The starting design was a 116-residue nanobody that sat against the strands of an FeS cluster biogenesis domain-containing protein from Alicyclobacillus, using its framework as well as its CDR loops. Residues are numbered sequentially along each chain, not by an antibody scheme.

Target: MMMMLLTERCSHQLSKVQLAKDSYIRLSAEYEGGGCGCSVAVQMKVDERISEDECSVANGISFLMDKHSQAVLGDSVFELDFKDHLGYVLKTPNETLAYGIRLEQ

Starting nanobody: EVQLVESGGGLVQAGGSLRLSCAASGSVSSNSTMGWYRQAPGKQRVVVASISSGLSTDYSNSVKGRFTISRDNAKNTVYLQMNSLKPEDTAVYYCWLWQYSGSFYWGQGTQVTVSS

Folding the sequences together gives this model.
């Protein structure tokens, strides 16, 4: 289960992006190095939905996550925020998962 | 600052029903989301359901069709109606609240036990 929550700052930042009709924002996650697999790398890009994608709508914006990324991130509520000098920031209620995320088109 | 108080937990036979309540007090913004997590013995805490201030809802697949989340914005209170309860629903149920500014708050939890 993926449930997206967008902060006011994030919603404002995303409103500046000109998305084509039927475009979605994909969140992709991978375990990155460090031996134990403790860190997660997260990417955001404009993409098309495929049938296995989990989809969540927040503030009129549709987000996608494939099965692999769902396994990496788990069943949770995800907050997406934006900070001027950090870019996008992804959190759960318990921790910050990633920051410095850029939206790739 | 926001405080959350859960109530309504207890012991119930399989197939029975319970209704959980969670009241939020303090500085609750008009744009907030409330919901429930649960933690079964020996398992990780997982999301159950959520409801926005605009009354849009989401449910985990394990509870769809059996549980109903609702919200009274005037009282800043969220409810979880749990029907057709199963032993697998036995858990501590935690209320949570998220504010649009990026703040999360948790309740202390209420125990639900479903006996066969």
């Amino acid at each position: 289960m993926m449930m997206m929550l967008l902060t006011e700052r994030c919603s404002h930042q995303l409103s500046k992006v000109q998305l084509a009709k039927d475009s979605y924002i994909r969140l992709s996650a991978e375990y990155e190095g460090g031996g134990c697999g403790c860190s997660v790398a997260v990417q955001m890009k404009v993409d098309e939905r495929i049938s296995e994608d989990e989809c969540s709508v927040a503030n009129g914006i549709s987000f996608l996550m494939d099965k692999h990324s769902q396994a990496v991130l788990g069943d949770s509520v995800f907050e997406l925020d934006f900070k001027d000098h950090l870019g996008y920031v992804l959190k759960t209620p318990n921790e910050t998962l990633a920051y410095g995320i850029r939206l790739e088109q | 600052e926001v405080q959350l108080v859960e109530s309504g937990g207890g012991l119930v036979q399989a197939g029975g029903s319970l209704r959980l309540s969670c009241a939020a007090s303090g500085s609750v913004s008009s744009n907030s989301t409330m919901g429930w997590y649960r933690q079964a013995p020996g398992k990780q805490r997982v999301v159950v359901a959520s409801i926005s201030s605009g009354l849009s809802t989401d449910y985990s697949n394990s509870v769809k069709g059996r549980f109903t989340i609702s919200r009274d914005n005037a009282k800043n209170t969220v409810y979880l109606q749990m029907n057709s309860l199963k032993p697998e629903d036995t858990a501590v149920y935690y209320c949570w609240l998220w504010q649009y500014s990026g703040s999360f708050y948790w309740g202390q939890g209420t125990q639900v036990t479903v006996s066969s």

The binder's Trp96, Trp98 and Phe104 in CDR3, with framework Tyr37 and Trp106, covered a hydrophobic patch formed by target Met3, Leu5, Val77 and Pro93. Thr33 in CDR1 rested on target Leu5, and CDR2 met target Met3. Hydrogen bonds joined binder Tyr37 to target Ser76 and the Val77 backbone, and binder Trp98 to target Glu79. All structures and outcomes here were computed by a predictive model; no binding was measured.

The first step was p.Tyr100Gly in CDR3. The tyrosine had lain against target Thr7 and Glu8, sharing a backbone-to-backbone hydrogen bond with the latter. Predicted binding was essentially unchanged, and the starting design was retained. Glycine only grazed target Thr7, and binder Val47 left target Met1, but a new hydrogen bond from the binder's Gly102 backbone to target Glu79 may have compensated.

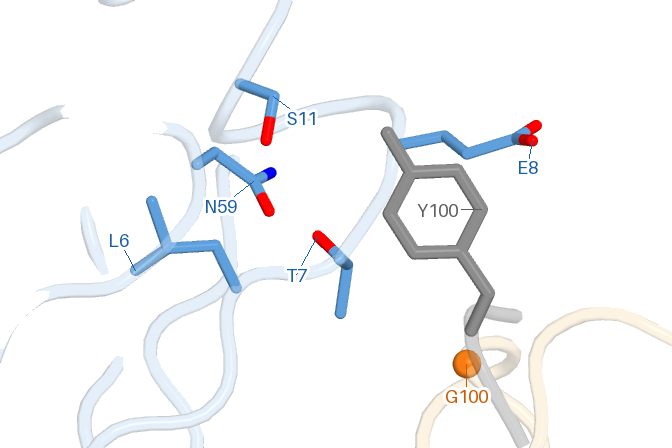
The p.Tyr100Gly site, with the old side chain in gray, the new residue in orange and target residues, including Thr7 and Glu8, in blue. Each close-up shows one of several predicted models, with close polar atoms joined by dashes; the discussion ignores those that don't recur across predictions.

Next, p.Phe104Tyr added a hydroxyl to a CDR3 ring that touched target Leu5, Val77, Glu79, Thr92 and Pro93. The variant underperformed in silico. It could not be placed reliably on the target, so the reason is a guess: a hydroxyl may be costly to bury in such largely apolar surroundings.

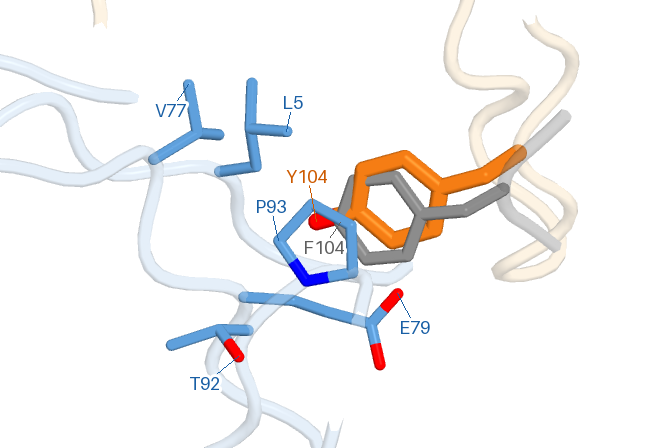
The p.Phe104Tyr substitution among target Leu5, Val77, Glu79, Thr92 and Pro93.

In CDR1, p.Thr33Asp replaced the threonine resting on target Leu5. This design was predicted to bind far more weakly. No trustworthy complex emerged, but a carboxylate beside a leucine would probably lose water without gaining a polar partner.

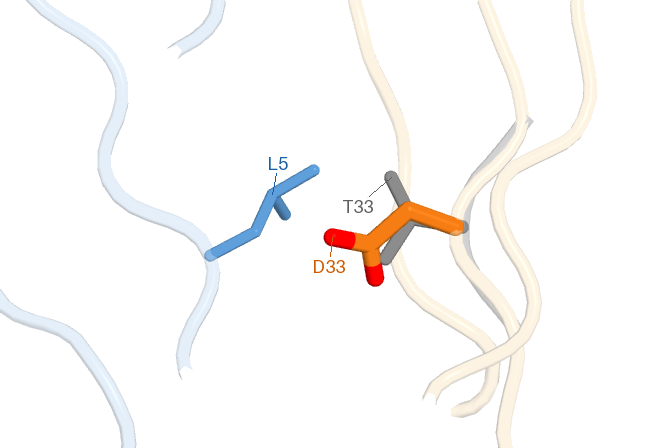
The p.Thr33Asp variant laid onto the earlier design's pose, beside target Leu5.

The substitution p.Ser101Gly removed a CDR3 side chain that only brushed target Thr7. It was predicted to diminish binding, and the binder's position became uncertain. So light a contact hardly explains the loss; glycine may instead have made the loop too flexible.

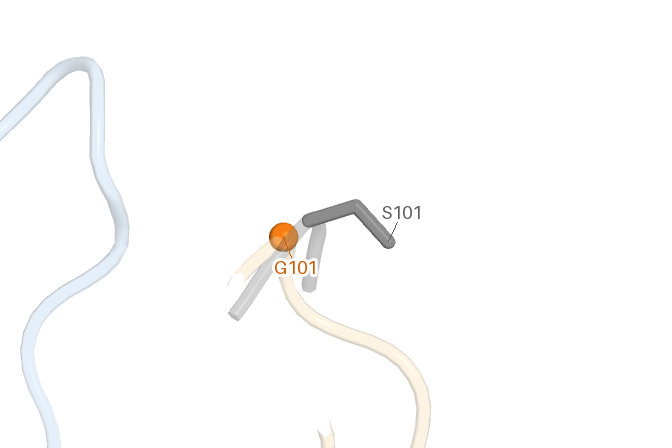
The p.Ser101Gly site, with no target residue near enough to be drawn.

With p.Thr33Met, the threonine against target Leu5 became a longer, hydrophobic residue. The variant underperformed the starting design by a wide margin in silico and had no dependable pose. Since aspartate had also fared badly, charge could not be the whole story at this position, and size or shape probably mattered.

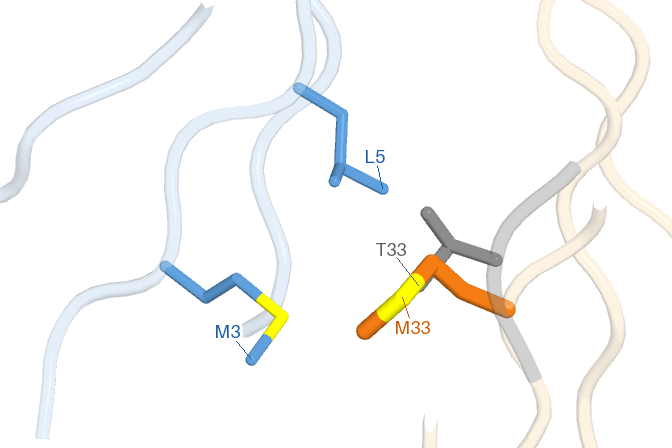
The p.Thr33Met substitution next to target Met3 and Leu5.

Then p.Tyr100His put a smaller, more polar ring in place of the tyrosine lying on target Thr7 and Glu8. Predicted binding fell sharply, and no reliable arrangement was found. Glycine had been tolerated here, so the cause was presumably something histidine introduced rather than the missing tyrosine. The contacts did not reveal what.

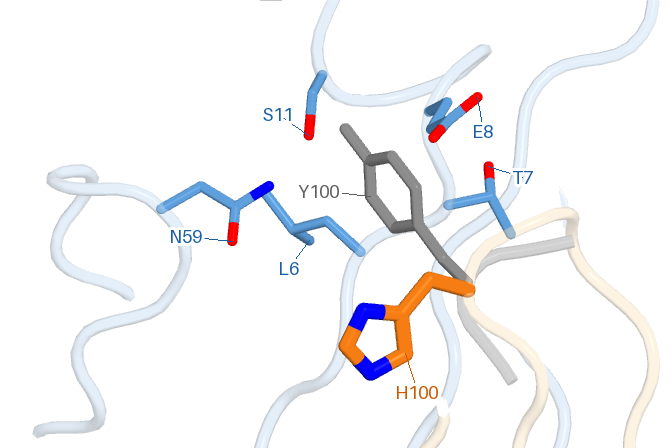
The p.Tyr100His substitution near target Leu6, Thr7 and Glu8.

In CDR2, p.Asp58Leu exchanged an aspartate that leaned on target Met3 for an uncharged side chain of similar size. The variant was predicted to bind far more tightly and became the best design so far. Leu58 spread across target Met1, Met2 and Met3, although binder Tyr37 and Phe104 no longer pressed on target Val77. Methionines offer a pliable, greasy surface, so the gain likely came from covering them while removing a poorly placed charge.

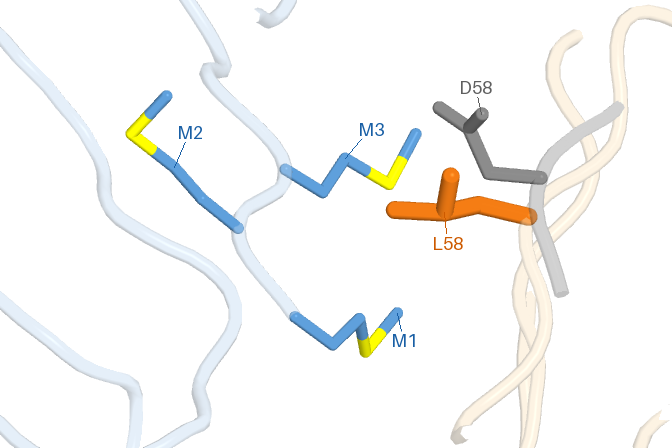
The p.Asp58Leu substitution beside target Met1, Met2 and Met3.

On that background came p.Thr33Tyr + p.Leu58Glu + p.Tyr100Phe. Thr33 had touched target Leu5, Leu58 the target's N-terminal methionines, and Tyr100 target Leu6, Thr7 and Glu8. The combination greatly underperformed in silico. Tyr33 still met target Leu5 and Phe100 kept the backbone bond to target Glu8, but Glu58 reached only target Met3. Fresh contacts from binder Tyr37 and Val47 to target Val77, and from binder Ser60 to target Met1, did not make up the difference. Returning a charge to position 58 is a plausible cause, though it was not isolated.

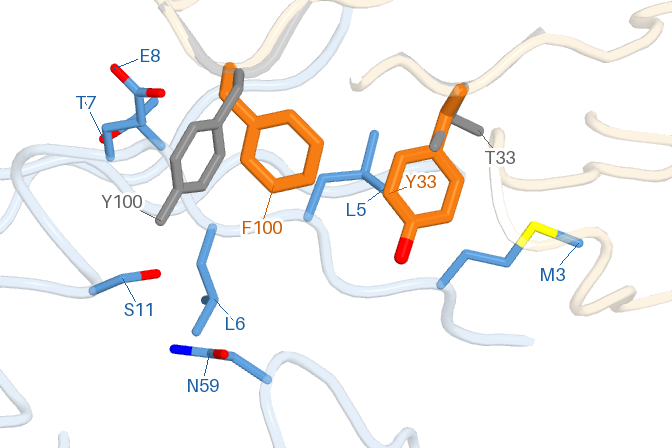
The p.Thr33Tyr and p.Tyr100Phe substitutions, with target Met3, Leu5, Thr7 and Glu8.

The following step, p.Thr33Ile + p.Ser50Leu + p.Leu58Ile, altered the threonine on target Leu5, a CDR2 serine then just skimming target Met3, and the leucine covering target Met1 to Met3. It was predicted to diminish binding severely, leaving no credible pose. Branched side chains may have crowded this part of the interface, but none can be blamed individually.

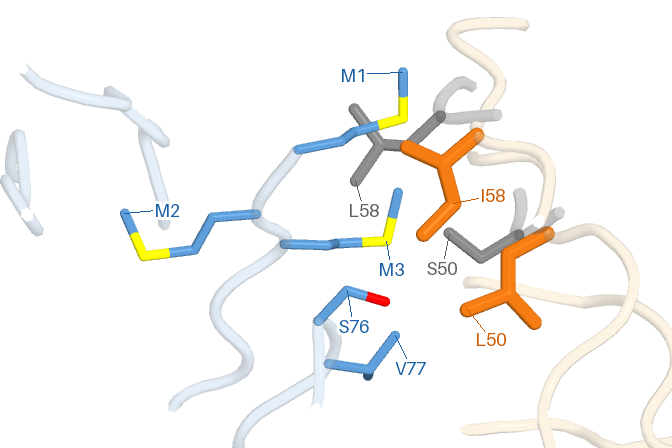
The p.Ser50Leu and p.Leu58Ile substitutions, with target Met1, Met2, Met3, Ser76 and Val77.

At the base of CDR3, p.Trp96Asp replaced an indole that lay against target Val77. Modelled binding was much weaker than for the best design so far, and the complex was poorly defined. Trading a broad apolar ring for a short acid probably left both a cavity and an unpaired charge over the hydrophobic patch.

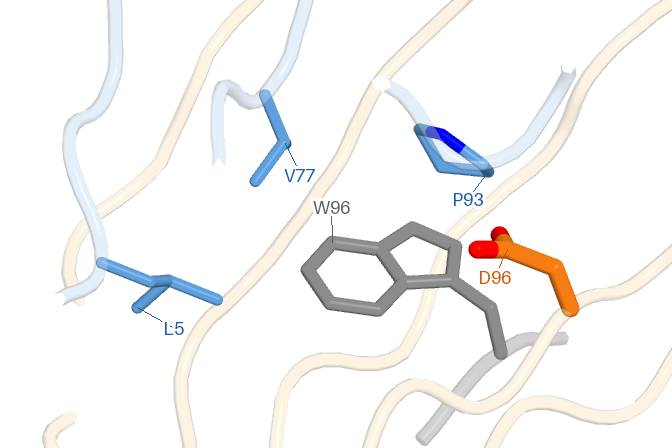
The p.Trp96Asp substitution near target Leu5, Val77 and Pro93.

Next came p.Leu58Ile + p.Tyr100Phe + p.Gly102Tyr. Leu58 had covered the target methionines, Tyr100 had run along target Leu6 to Glu8, and Gly102 had made glancing contact with target Thr7 and Glu79. This design underperformed heavily in silico and could not be positioned with confidence. Isoleucine's branching or a bulky ring in place of a loop glycine could be responsible, but the effects were not separable.

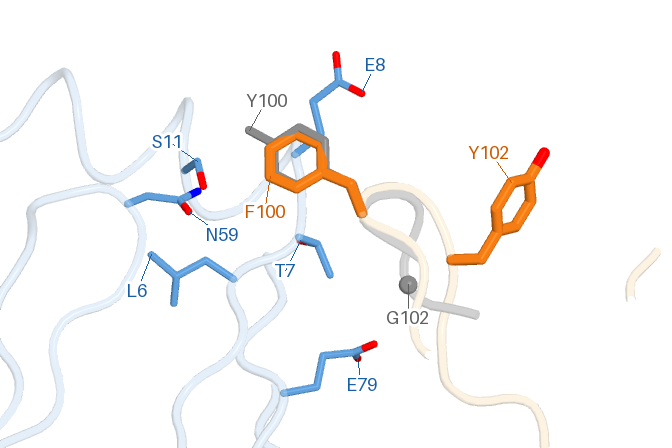
The p.Tyr100Phe and p.Gly102Tyr substitutions, with target Thr7, Glu8 and Glu79.

The set p.Tyr100Phe + p.Gly102Lys + p.Ser103Pro stayed within CDR3, where Tyr100 was bonded to target Glu8, Gly102 lay near target Thr7 and Glu79, and Ser103 had no lasting partner on the target. Much weaker binding was predicted. Phe100 touched target Thr7 and Glu8 without the backbone bond, and Lys102 scarcely reached target Glu79 despite their opposite charges. Binder Trp98 lost target Thr7, while Phe104 gained target Thr92. Removing a glycine and adding a proline may together have distorted the loop.

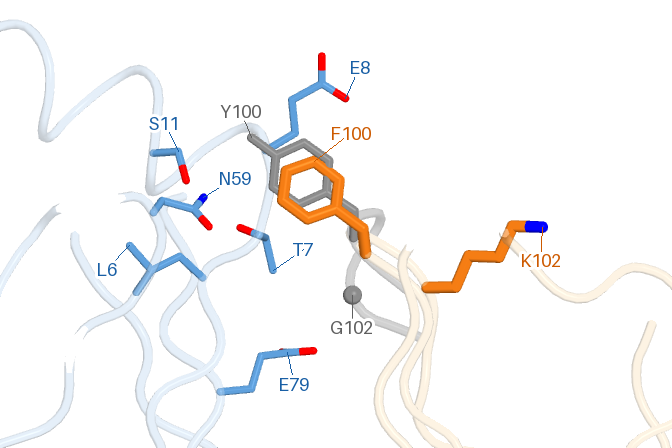
The p.Tyr100Phe and p.Gly102Lys substitutions, with target Thr7, Glu8 and Glu79.

The substitution p.Ile51Leu changed a CDR2 residue with no persistent target contact. It outperformed the best design so far in silico and was carried forward with Leu58. Leu51 did not engage the target either, although binder Phe104 picked up target Thr92. That contact had also appeared in the preceding step, so it explains little. An adjustment of the nanobody's internal packing is one possibility.

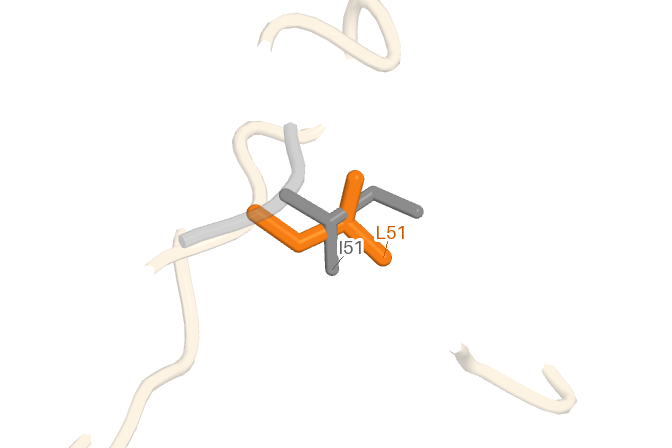
The p.Ile51Leu site, with no target residue within drawing range.

In CDR1, p.Ser32Asn replaced a serine that likewise had no steady hold on the target. Predicted binding stayed about level, and the substitution was not kept. The asparagine found no stable partner on the target, and binder Ser50 slipped off target Met3 at no evident cost.

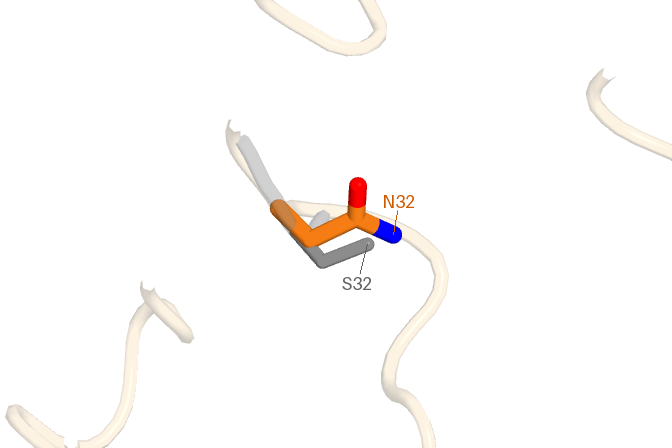
The p.Ser32Asn site, where no target residue is close enough to appear.

Then p.Gly54Ser added a small side chain at a CDR2 position that did not regularly touch the target. It made no appreciable difference in silico, so Gly54 remained. The serine formed no lasting contact, consistent with a position outside the interface.

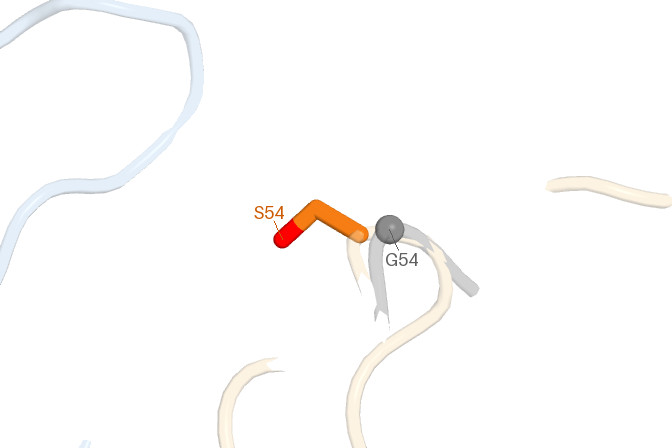
The p.Gly54Ser site, too far from the target for any of its residues to be drawn.

The step p.Asn31Ile + p.Ser32Asn + p.Thr33Gly rewrote a stretch of CDR1 in which only Thr33 had consistently touched the target, at Leu5. It was predicted to boost binding, and all three substitutions joined Leu51 and Leu58 in the best design so far. Asn32 now lay on target Leu5 and hydrogen-bonded to the target's Leu6 backbone, while Gly33 merely grazed target Leu5 and Ile31 made no steady contact. Binder Trp98 exchanged target Leu6 and Thr7 for Lys91, Thr92 and Pro93, and Tyr100 stopped packing against target Glu8 but kept its backbone bond. Asn32 alone had been neutral, so glycine may have given it the room or freedom to reach the target strand, although a contribution from Ile31 cannot be excluded.

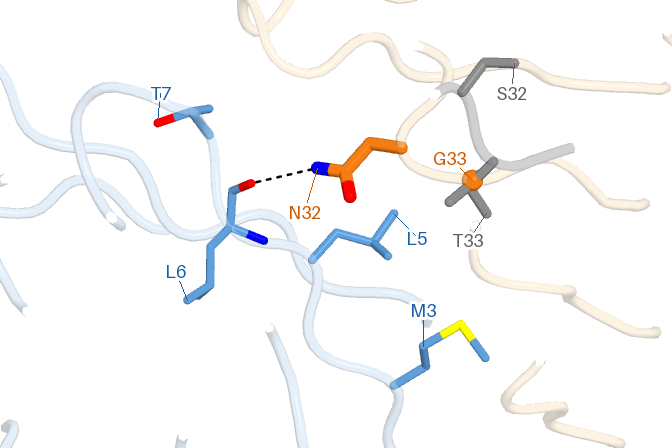
The p.Ser32Asn and p.Thr33Gly substitutions, with target Met3, Leu5, Leu6 and Thr7.

Back in CDR3, p.Gly102Ala added a methyl group to the glycine that lightly touched target Thr7 and Glu79. The variant performed about equally in silico and was not adopted. Alanine brushed those residues along with target Arg9 and Asp81, while the binder's Ser101 backbone lost its hydrogen bond to target Arg9. These small changes may have cancelled.

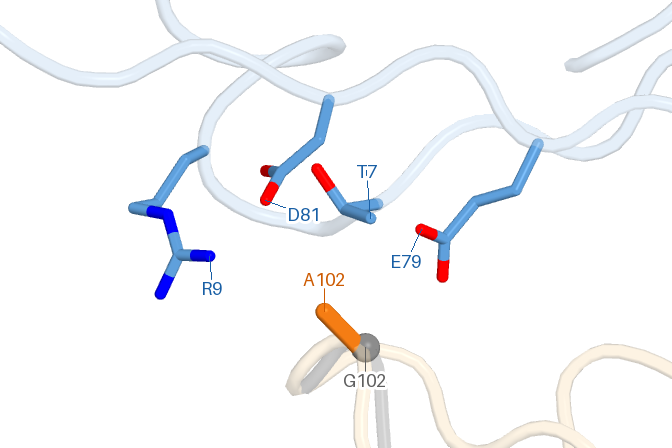
The p.Gly102Ala substitution near target Thr7, Arg9, Glu79 and Asp81.

The combination p.Ser52Gly + p.Tyr100Met + p.Phe104Val changed a serine on target Met3, the tyrosine bonded to target Glu8 and the phenylalanine on target Pro93. It was predicted to bind more weakly. Met100 kept the backbone bond and lay against target Glu8, and Val104 still met target Pro93, but Gly52 only skimmed target Met3 and Leu5. Binder Trp96 traded target Leu5 for Pro93, Trp98 gained target Phe78, and Trp106 gained target Asn94, which lost its hydrogen bond to the binder's Arg45 backbone. Smaller side chains may have covered the patch less well, though no single substitution was isolated.

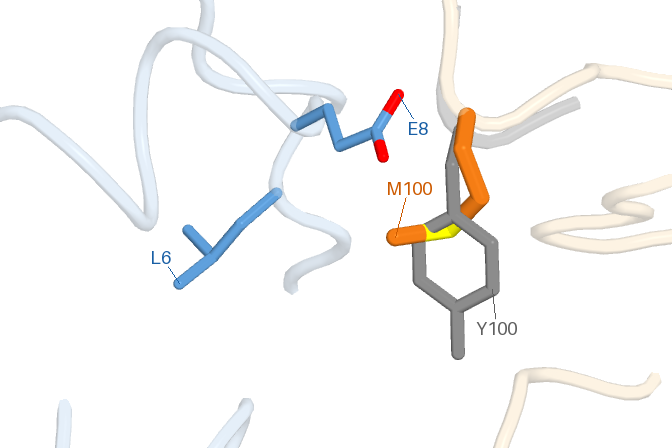
The p.Tyr100Met substitution beside target Leu6 and Glu8.

The best design overall carried p.Asn31Ile + p.Ser32Asn + p.Thr33Gly + p.Ile51Leu + p.Asp58Leu. It was predicted to bind far more tightly than the starting nanobody, with a confidently modelled interface.

Final nanobody: EVQLVESGGGLVQAGGSLRLSCAASGSVSSINGMGWYRQAPGKQRVVVASLSSGLSTLYSNSVKGRFTISRDNAKNTVYLQMNSLKPEDTAVYYCWLWQYSGSFYWGQGTQVTVSS

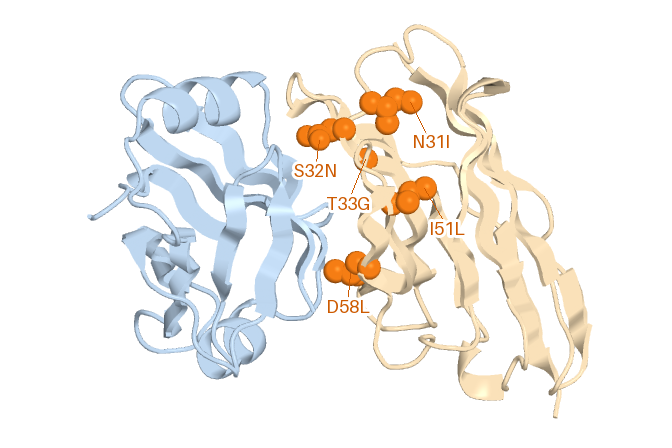
The whole final complex, with the target in pale blue, the binder in pale orange and the side chains that differ from the start as orange spheres.

The predictions favored a binder that covered the target's apolar surface and hydrogen-bonded around its edge. The clearest preference was for leucine at binder position 58, over target Met1 to Met3. Binder Trp96 and Trp98 lay on target Leu5 and Val77, with Tyr37, Phe104 and Trp106 around target Pro93; single substitutions supported tryptophan at 96 and phenylalanine at 104. Polar anchors ran from binder Tyr37 to target Ser76 and from Trp98 to target Glu79, and from the binder's backbone at 45, 100 and 101 to target Asn94, Glu8 and Arg9, respectively. In CDR1, Ile31, Asn32 and Gly33 were favored as a set, and leucine was preferred at 51, away from the interface.

The predictions disfavored acidic residues at binder positions 33, 58 and 96, all facing hydrophobic target side chains, as well as tyrosine at 104, histidine at 100 and glycine at 101. Hydrophobicity alone was not enough, since every design with a larger residue at 33 fared much worse in silico. Apolar side chains appeared to help only where their shape suited the surface and left the loops free to reach the target's backbone.